# Side-chain changes in a nanobody against a cupin domain protein

The target was an (S)-ureidoglycine aminohydrolase cupin domain-containing protein from Actinomycetes.

Target sequence: MDITDVVRLSAETGTANVPPIEGYEVLSAQWRETEYLAYGGPAKEYTGGFWTGEPGAVRIDPWPYDEICVILSGRVAVADLDGGRAEFGAGEAFFIPRGFAGDWVTIEPTSKVFVAVTR

Starting nanobody, numbered sequentially along the chain: ELQLVESGGGLVQAGGSLTVSCAASGRTDDILVMGWSRQAPGKERELVAVITYGGSPLYADTVKGRFTISRDNAKNTLYLQMNSLKPEDTAMYYCAAVLTESLHKWYWGQGTQVTVSG

Co-folded model of the target and the binder:
């Protein structure tokens, strides 16, 4: 292996993917996101990359894997189904455990890096 | 196109056992997580169990200790062994999957009916 195996996490280097909106529980008038997947393979222990989103909200019931997020710009909230809520802005990182049921809210135009852990 | 086809549902008496299966085809190399949900008449769909590619299961509290999820990656088949069945377990059982390209999206099958009498 050499330096060419080191992957940048950016909109320019990941594989762009706009997940289909069908099947989402969209809570806002619109939902817009793009994933830029930089890592994923047959072993499937980790999948991750770069993400952008416009303001909007979806319910994820439940999170199918552990997810680590680092917000690079913008602001998001994560809310549970019982009225609990936390917000995260640029430079903040958080962990959403597998099985968490709740809402992802993109408050401002946001970019993040993320890793989904499926071991 | 990913296809999820459930089978093995049926009528069973309370206290009995049943295994439901889900055959996955198309896009199976992209499957990251599989699981089971259920929906009883007049109720919201609820999670029953999920399992990762590596075989790590997670169960809803209502079925923990009674149900066992497993997957056979070579056959692309998901199983749910249901023991000590209760009338409250009566529902349509849906196979579900998450693909690597749509990390927060669940894809659903058509469902198989499980009815627990008594």
């Amino acid at each position: 292996m050499d330096i060419t195996d080191v992957v940048r996490l950016s909109a320019e280097t990941g594989t762009a993917n706009v997940p289909p909106i069908e099947g989402y529980e969209v809570l806002s008038a619109q939902w817009r996101e793009t994933e830029y997947l930089a890592y994923g393979g047959p072993a499937k222990e980790y999948t991750g990359g770069f993400w952008t989103g416009e303001p909007g909200a979806v319910r994820i019931d439940p999170w199918p894997y552990d997810e680590i997020c680092v917000i690079l710009s913008g602001r998001v909230a994560v809310a549970d189904l019982d009225g609990g809520r936390a917000e995260f802005g640029a430079g903040e990182a958080f962990f959403i455990p597998r099985g968490f049921a709740g809402d992802w809210v993109t408050i401002e135009p946001t970019s993040k890096v993320f890793v989904a852990v499926t071991r | 196109e990913l296809q999820l086809v459930e089978s093995g549902g049926g009528l069973v008496q309370a206290g009995g056992s049943l295994t439901v299966s889900c055959a996955a085809s198309g896009r199976t190399d992209d499957i990251l997580v599989m699981g089971w949900s259920r929906q009883a008449p007049g109720k919201e769909r609820e999670l029953v169990a999920v399992i990762t590619y590596g075989g790590s299961p997670l169960y809803a509290d209502t079925v923990k200790g009674r149900f066992t999820i497993s997957r056979d990656n070579a056959k692309n088949t998901l199983y749910l062994q249901m023991n000590s069945l209760k009338p409250e377990d009566t529902a349509m059982y849906y196979c579900a999957a998450v693909l690597t390209e749509s990390l927060h999206k669940w894809y659903w099958g058509q469902g198989t009916q499980v009815t627990v009498s008594g």

All structures and binding outcomes described here were computed predictions, and none was measured.

## Round 1

The change p.Leu58Asp was made in CDR2 of the starting nanobody, which served as the first template, meaning the best design so far. This template could not be placed reliably on the target, so Leu58 had no assignable contacts. The change was predicted to weaken binding and was dropped. The variant's placement was also uncertain, leaving no structural explanation.

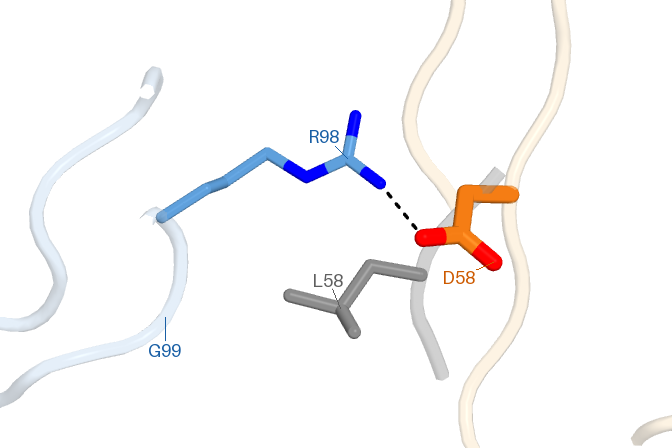
The binder change p.Leu58Asp is shown with target Arg98 and Gly99, with the old side chain in gray, the new one in orange and target residues in blue. Here and below, any dashes link polar atoms that lie close in one sampled model; the description keeps to bonds found in a majority of the models.

## Round 2

Round 2 combined p.Thr28Val in CDR1 with p.Tyr53Glu and p.Leu58Phe in CDR2, all at positions without defined partners. The variant was a poorer predicted binder, and the template stayed. No dependable binding mode emerged, and the effect of the added charge could not be separated from the other changes.

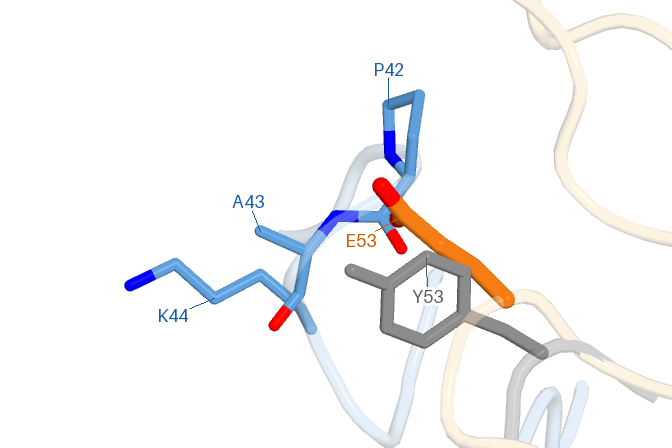
The binder change p.Tyr53Glu is shown with target Pro42, Ala43 and Lys44.

## Round 3

The changes p.Asp30Tyr in CDR1 and p.Ser56Gln and p.Pro57Glu in CDR2 also replaced residues with unknown contacts. Together they were expected to reduce affinity and were discarded. The complex remained too uncertain to suggest why.

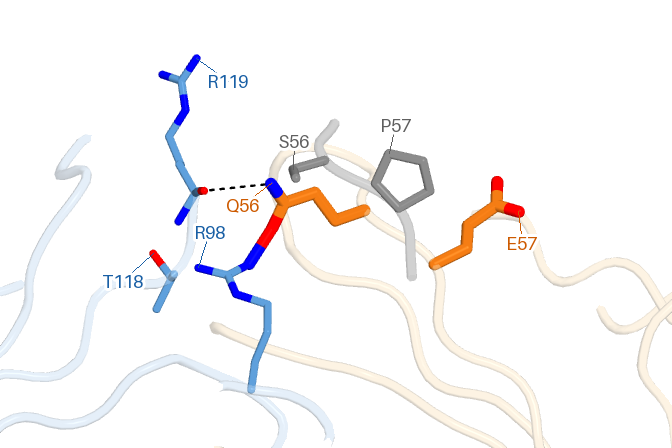
The binder changes p.Ser56Gln and p.Pro57Glu appear with target Arg98, Thr118 and Arg119.

## Round 4

In CDR3, p.Leu103Met replaced a branched hydrophobic residue, whose partners were undefined, with a longer, unbranched one. It was predicted to strengthen binding, and the variant became the template.

The nanobody now had a credible position on the target. The Met103 side chain lay against target Glu35, Leu37, Thr47, Tyr65 and Phe114, while its backbone formed hydrogen bonds with Glu35 and Tyr65. Methionine's reach and flexibility probably suited this partly hydrophobic patch, formed mostly by the target's strands.

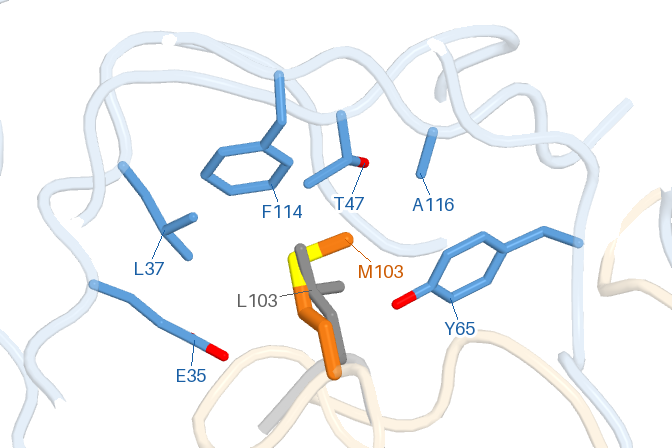
The binder change p.Leu103Met is shown among target Glu35, Leu37, Thr47, Tyr65, Phe114 and Ala116.

## Round 5

The CDR1 change p.Leu32Met altered a residue that touched target Gly41, Pro42 and Thr118. Predicted binding was essentially unchanged, and leucine was retained.

Met32 kept target Pro42 and Thr118 and exchanged Gly41 for Thr47. Elsewhere, binder His104 gained a hydrogen bond to target Tyr65, while the backbone of binder Met103 lost its bond to target Glu35. These gains and losses may have offset each other.

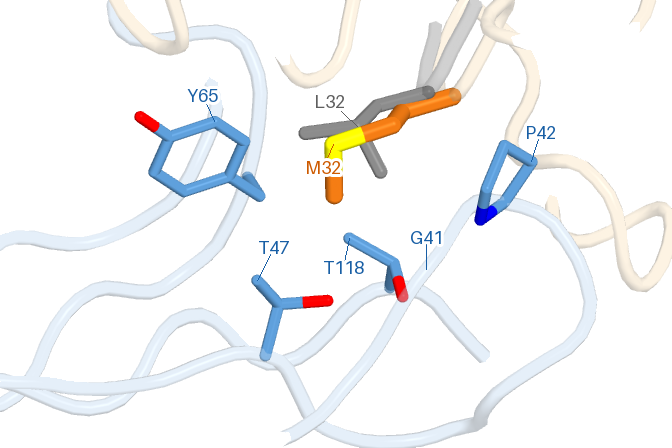
The binder change p.Leu32Met appears with target Gly41, Pro42, Thr47, Tyr65 and Thr118.

## Round 6

With p.Met103Trp, an indole ring replaced the CDR3 side chain that rested on target Glu35, Leu37, Thr47, Tyr65 and Phe114. The change was predicted to destabilize the complex greatly, and methionine stayed. The nanobody could no longer be positioned reliably, suggesting that the patch could not accommodate so large and rigid a group.

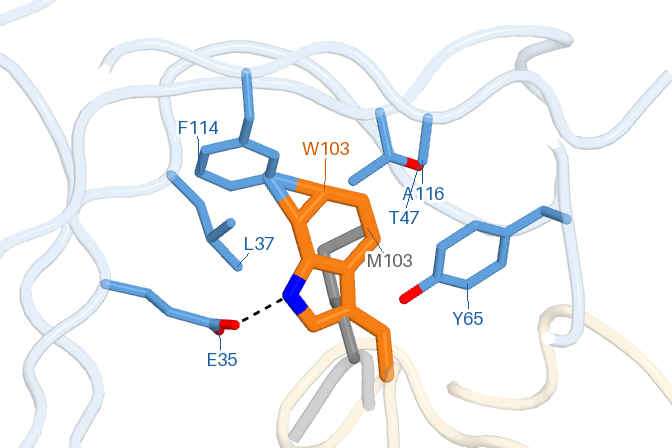
The binder change p.Met103Trp is shown among target Glu35, Leu37, Thr47, Tyr65 and Phe114.

## Round 7

The change p.Val98Thr swapped a methyl group for a hydroxyl in a CDR3 residue that contacted target Pro64. It was expected to enhance affinity and was carried forward.

Thr98 preserved that contact and added a hydrogen bond to target Tyr65. Binder Val33 and Glu101 gained contacts with target Tyr65 and Asn17, respectively, while binder Thr52 lost target Thr118. Threonine closely resembles valine in shape, so it probably supplied a polar partner for the tyrosine at little cost in fit.

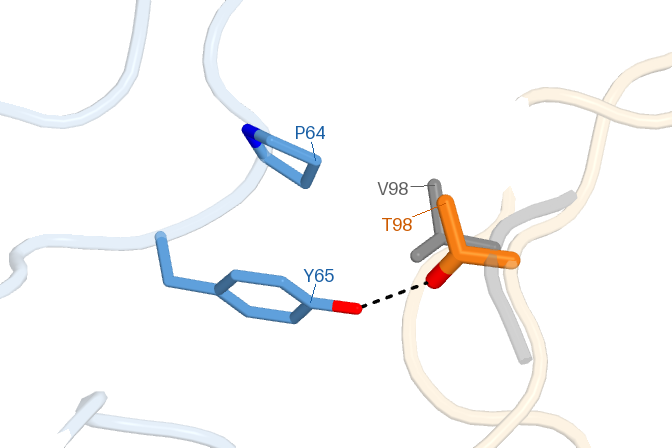
The binder change p.Val98Thr appears beside target Pro64 and Tyr65.

## Round 8

The CDR3 change p.Trp106Phe replaced a tryptophan that lay against target Pro62 and Pro64 and hydrogen-bonded to the Pro62 backbone. The result was a poorer predicted binder, which was set aside.

Phe106 still touched both prolines but made no hydrogen bond. Phenylalanine lacks the indole NH that can donate to a backbone carbonyl, and this loss was the likely cause.

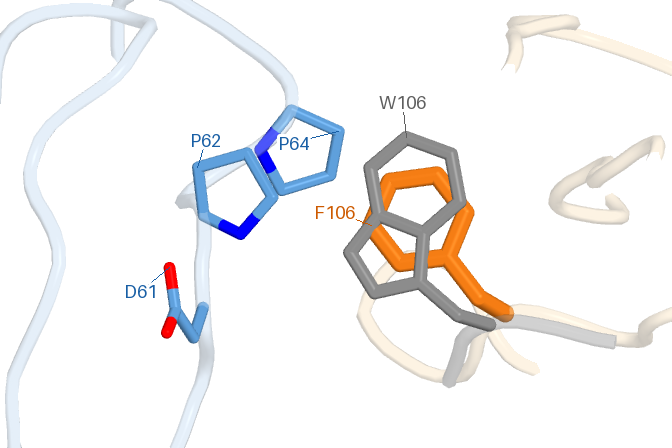
The binder change p.Trp106Phe is shown with target Asp61, Pro62 and Pro64.

## Round 9

This round joined p.Thr52Asn and p.Pro57Ala in CDR2 with p.Ser102Gly in CDR3. In the template, Thr52 touched target Arg119 and hydrogen-bonded to its backbone, the Pro57 backbone bonded to target Arg98, and Ser102 contacted target Pro19. The combination was predicted to stabilize the complex, and all three changes entered the template.

Asn52 hydrogen-bonded to target Arg98 and lay against Thr118 and Arg119. Ala57 only grazed target Arg98, which binder Val50 now also contacted. The Gly102 backbone bonded to target Glu35, perhaps because glycine let the loop settle closer. No single change could be credited with the gain.

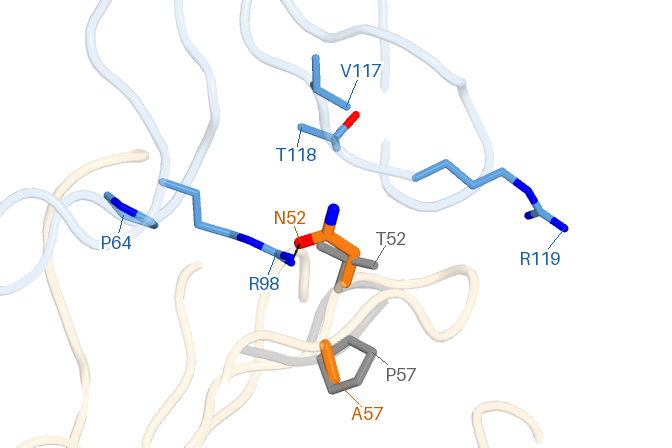
The binder changes p.Thr52Asn and p.Pro57Ala appear with target Pro64, Arg98, Val117, Thr118 and Arg119.

## Round 10

The changes were p.Tyr53Phe in CDR2 and p.Gly102Asn and p.His104Arg in CDR3. Tyr53 had touched target Pro42 and Ala43, and the Gly102 backbone had bonded to target Glu35. His104 had rested against target Ile60 and Trp63 while hydrogen-bonding to Glu67. The set was expected to reduce affinity sharply and was rejected.

No trustworthy placement remained. Larger residues on both sides of binder Met103 may have crowded the loop, although no change was isolated.

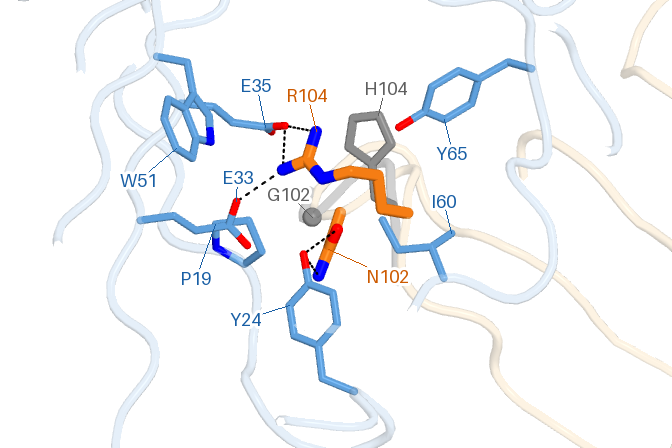
The binder changes p.His104Arg and p.Gly102Asn are shown with target Pro19, Tyr24, Glu35, Ile60 and Tyr65.

## Round 11

Here p.Asn52Thr and p.Thr98Val restored starting residues, alongside p.Gly102Asp. The template's Asn52, Thr98 and Gly102 had hydrogen-bonded to target Arg98, Tyr65 and Glu35, respectively. The variant was a far poorer predicted binder, and the template was kept.

Each of those bonds disappeared. Thr52 bonded instead to the backbone of target Arg119, Val98 kept only target Pro64, and Asp102 touched target Pro19. Binder Leu32, Val33 and Val50 also lost contacts, and new hydrogen bonds from binder Glu101 and His104 apparently did not compensate. An acidic residue near target Glu35 may have added repulsion.

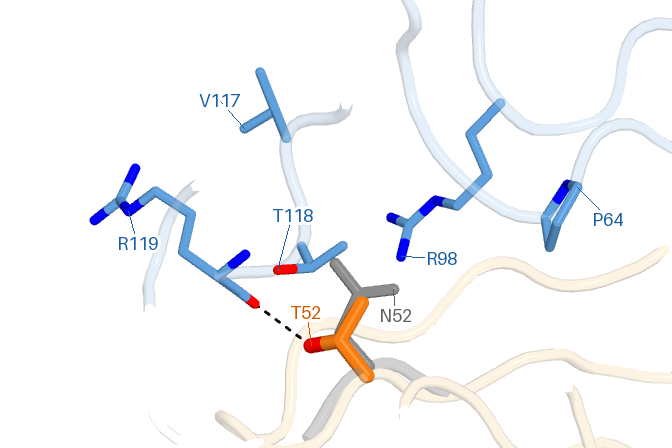
The binder change p.Asn52Thr appears with target Pro64, Arg98, Val117, Thr118 and Arg119.

## Round 12

Round 12 combined p.Asn52Thr, p.Met103Leu and p.His104Arg. Asn52 had bonded to target Arg98, Met103 had occupied the patch around target Leu37 and Phe114, and His104 had engaged target Ile60, Trp63 and Glu67. The changes were predicted to weaken binding greatly, and none was kept.

Thr52 again gave up target Arg98, and Leu103 no longer reached target Leu37. Arg104 formed salt bridges with target Glu35 and Glu67, but lost Trp63 and approached the target's positively charged Lys112. Binder Leu32, Val33 and Thr98 all lost their interactions with target Tyr65. The salt bridges therefore seemed insufficient to offset poorer packing, lost hydrogen bonds and a nearby like charge.

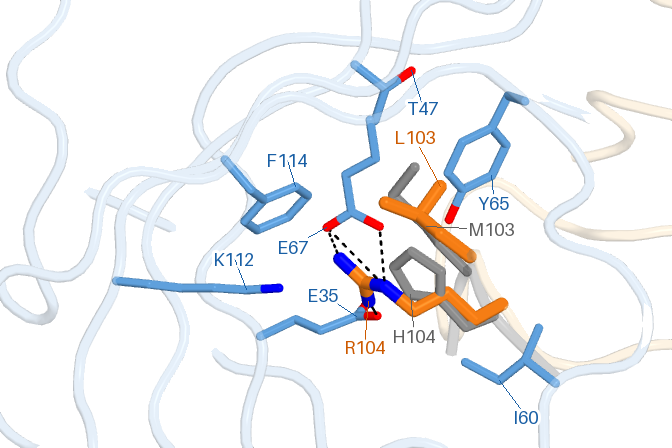
The binder changes p.His104Arg and p.Met103Leu are shown with target Glu35, Tyr65, Glu67, Lys112 and Phe114.

## Round 13

The single change p.Met103Thr shortened the CDR3 side chain that contacted target Leu37, Thr47, Tyr65 and Phe114. It was expected to reduce affinity severely and was dropped.

The binding mode became uncertain. A short, polar side chain probably could not cover the patch. Taken with leucine and tryptophan, this suggested a preference for a long, slender, flexible hydrophobic residue.

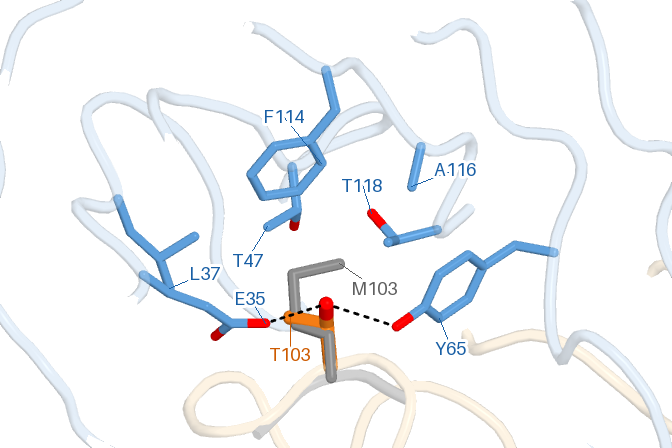
The binder change p.Met103Thr appears among target Glu35, Leu37, Thr47, Tyr65 and Phe114.

## Round 14

In CDR2, p.Leu58Asn put an amide of similar size where leucine had lain against target Arg98. This gave a much poorer predicted binder, so leucine remained. The variant had no reliable placement. Leucine may have covered the hydrocarbon portion of the arginine side chain, a role for which asparagine is poorly suited.

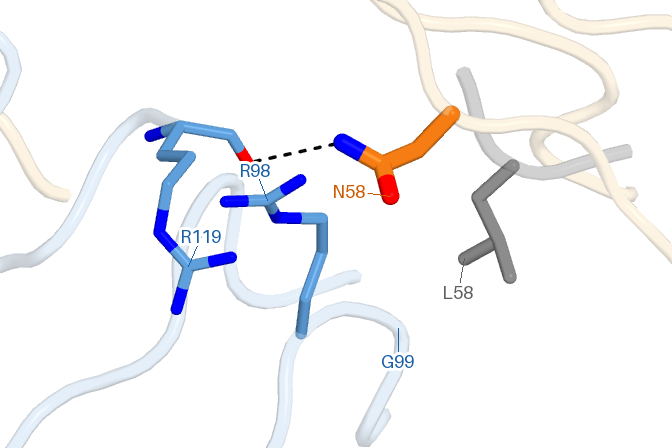
The binder change p.Leu58Asn is shown with target Arg98, Gly99 and Arg119.

## Round 15

The CDR1 changes p.Asp29Ile, p.Leu32Tyr and p.Val33Tyr were made together. Asp29 had only brushed target Pro42, whereas Leu32 contacted target Pro42, Tyr65 and Thr118, and Val33 contacted target Pro64 and Tyr65. The set was predicted to destabilize the complex severely and was discarded.

New contacts could not be assigned with confidence. Adjacent tyrosines may have been too bulky for the space around target Tyr65, but the individual effects were unresolved.

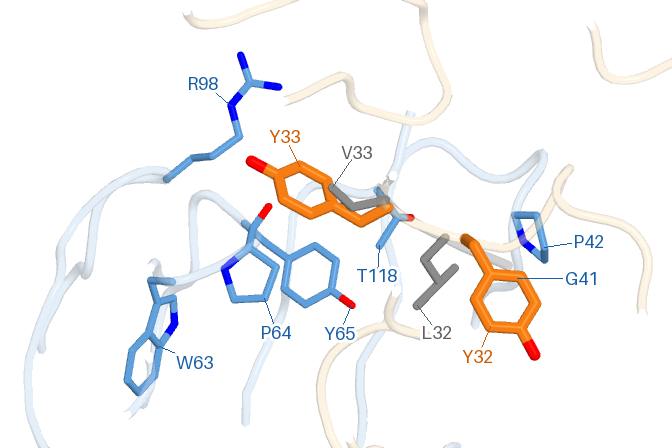
The binder changes p.Val33Tyr and p.Leu32Tyr are laid onto the template's pose, with target Pro42, Pro64, Tyr65 and Thr118.

## Round 16

The change p.Leu58Arg introduced a positive charge at the CDR2 position that touched target Arg98. It was predicted to weaken binding greatly, and the template stayed.

The complex was again poorly defined. Repulsion between the arginines was plausible, but neutral asparagine and, in the starting design, acidic aspartate had also scored below leucine. Loss of leucine's nonpolar contact was the more general explanation.

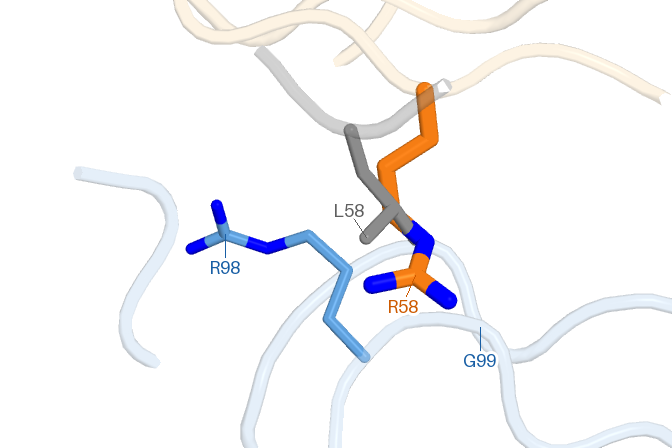
The binder change p.Leu58Arg appears beside target Arg98 and Gly99.

## Round 17

In CDR1, p.Val33Leu lengthened a side chain that sat against target Pro64 and Tyr65. The change was expected to reduce affinity sharply and was rejected. No dependable arrangement was found. Because leucine is also hydrophobic, size or branching was the likely problem, consistent with the variant that carried tyrosine here.

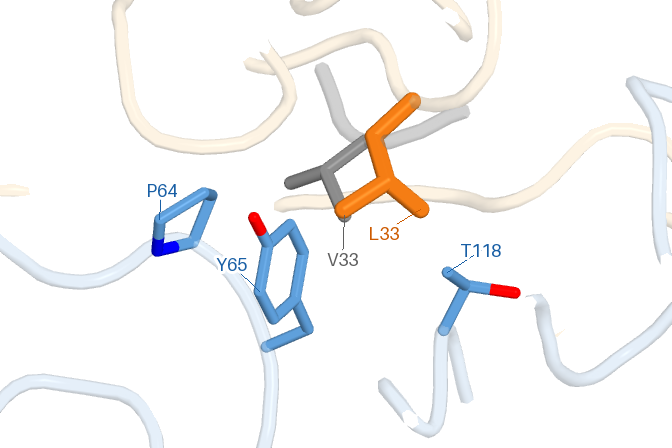
The binder change p.Val33Leu is shown with target Pro64, Tyr65 and Thr118.

## The resulting design and the target's preferences

The best design was the template established in round 9: ELQLVESGGGLVQAGGSLTVSCAASGRTDDILVMGWSRQAPGKERELVAVINYGGSALYADTVKGRFTISRDNAKNTLYLQMNSLKPEDTAMYYCAATLTEGMHKWYWGQGTQVTVSG

It carried p.Thr52Asn, p.Pro57Ala, p.Val98Thr, p.Ser102Gly and p.Leu103Met. It was a far better predicted binder than the starting nanobody, although its interface was modelled with only moderate confidence.

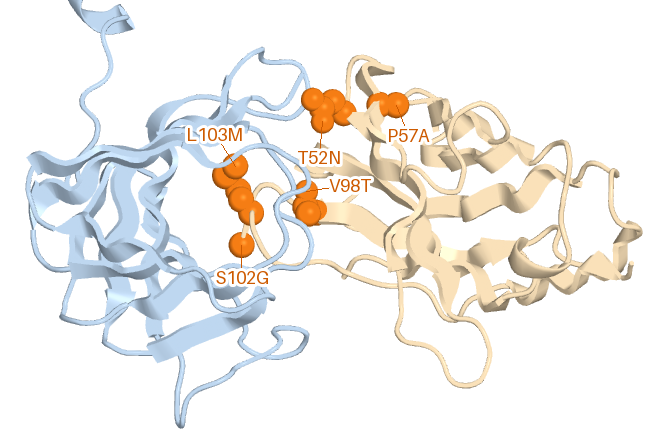
The whole complex is shown with the target in pale blue, the binder in pale orange and the side chains that differ from the start as orange spheres.

The predictions favored an interface built around CDR3. Single changes supported flexible methionine at binder position 103 for the patch around target Leu37 and Phe114, threonine at 98 to bond with target Tyr65, and tryptophan at 106 to bond with the backbone of target Pro62. Binder Gly102, His104 and Asn52, which hydrogen-bonded to target Glu35, Glu67 and Arg98, respectively, were supported only by combined changes.

Around this core, the predictions favored compact valine at binder position 33, against target Pro64 and Tyr65, and leucine at 58, against target Arg98. Binder position 32 tolerated leucine or methionine. They disfavored bulky or short polar residues at 103, polar or charged residues at 58, and added bulk at 33. Variants with a larger residue at 102 or arginine at 104 also fared poorly, though other changes accompanied them. Overall, the modelled target preferred closely fitted nonpolar side chains and well-placed hydrogen bonds to added size or charge.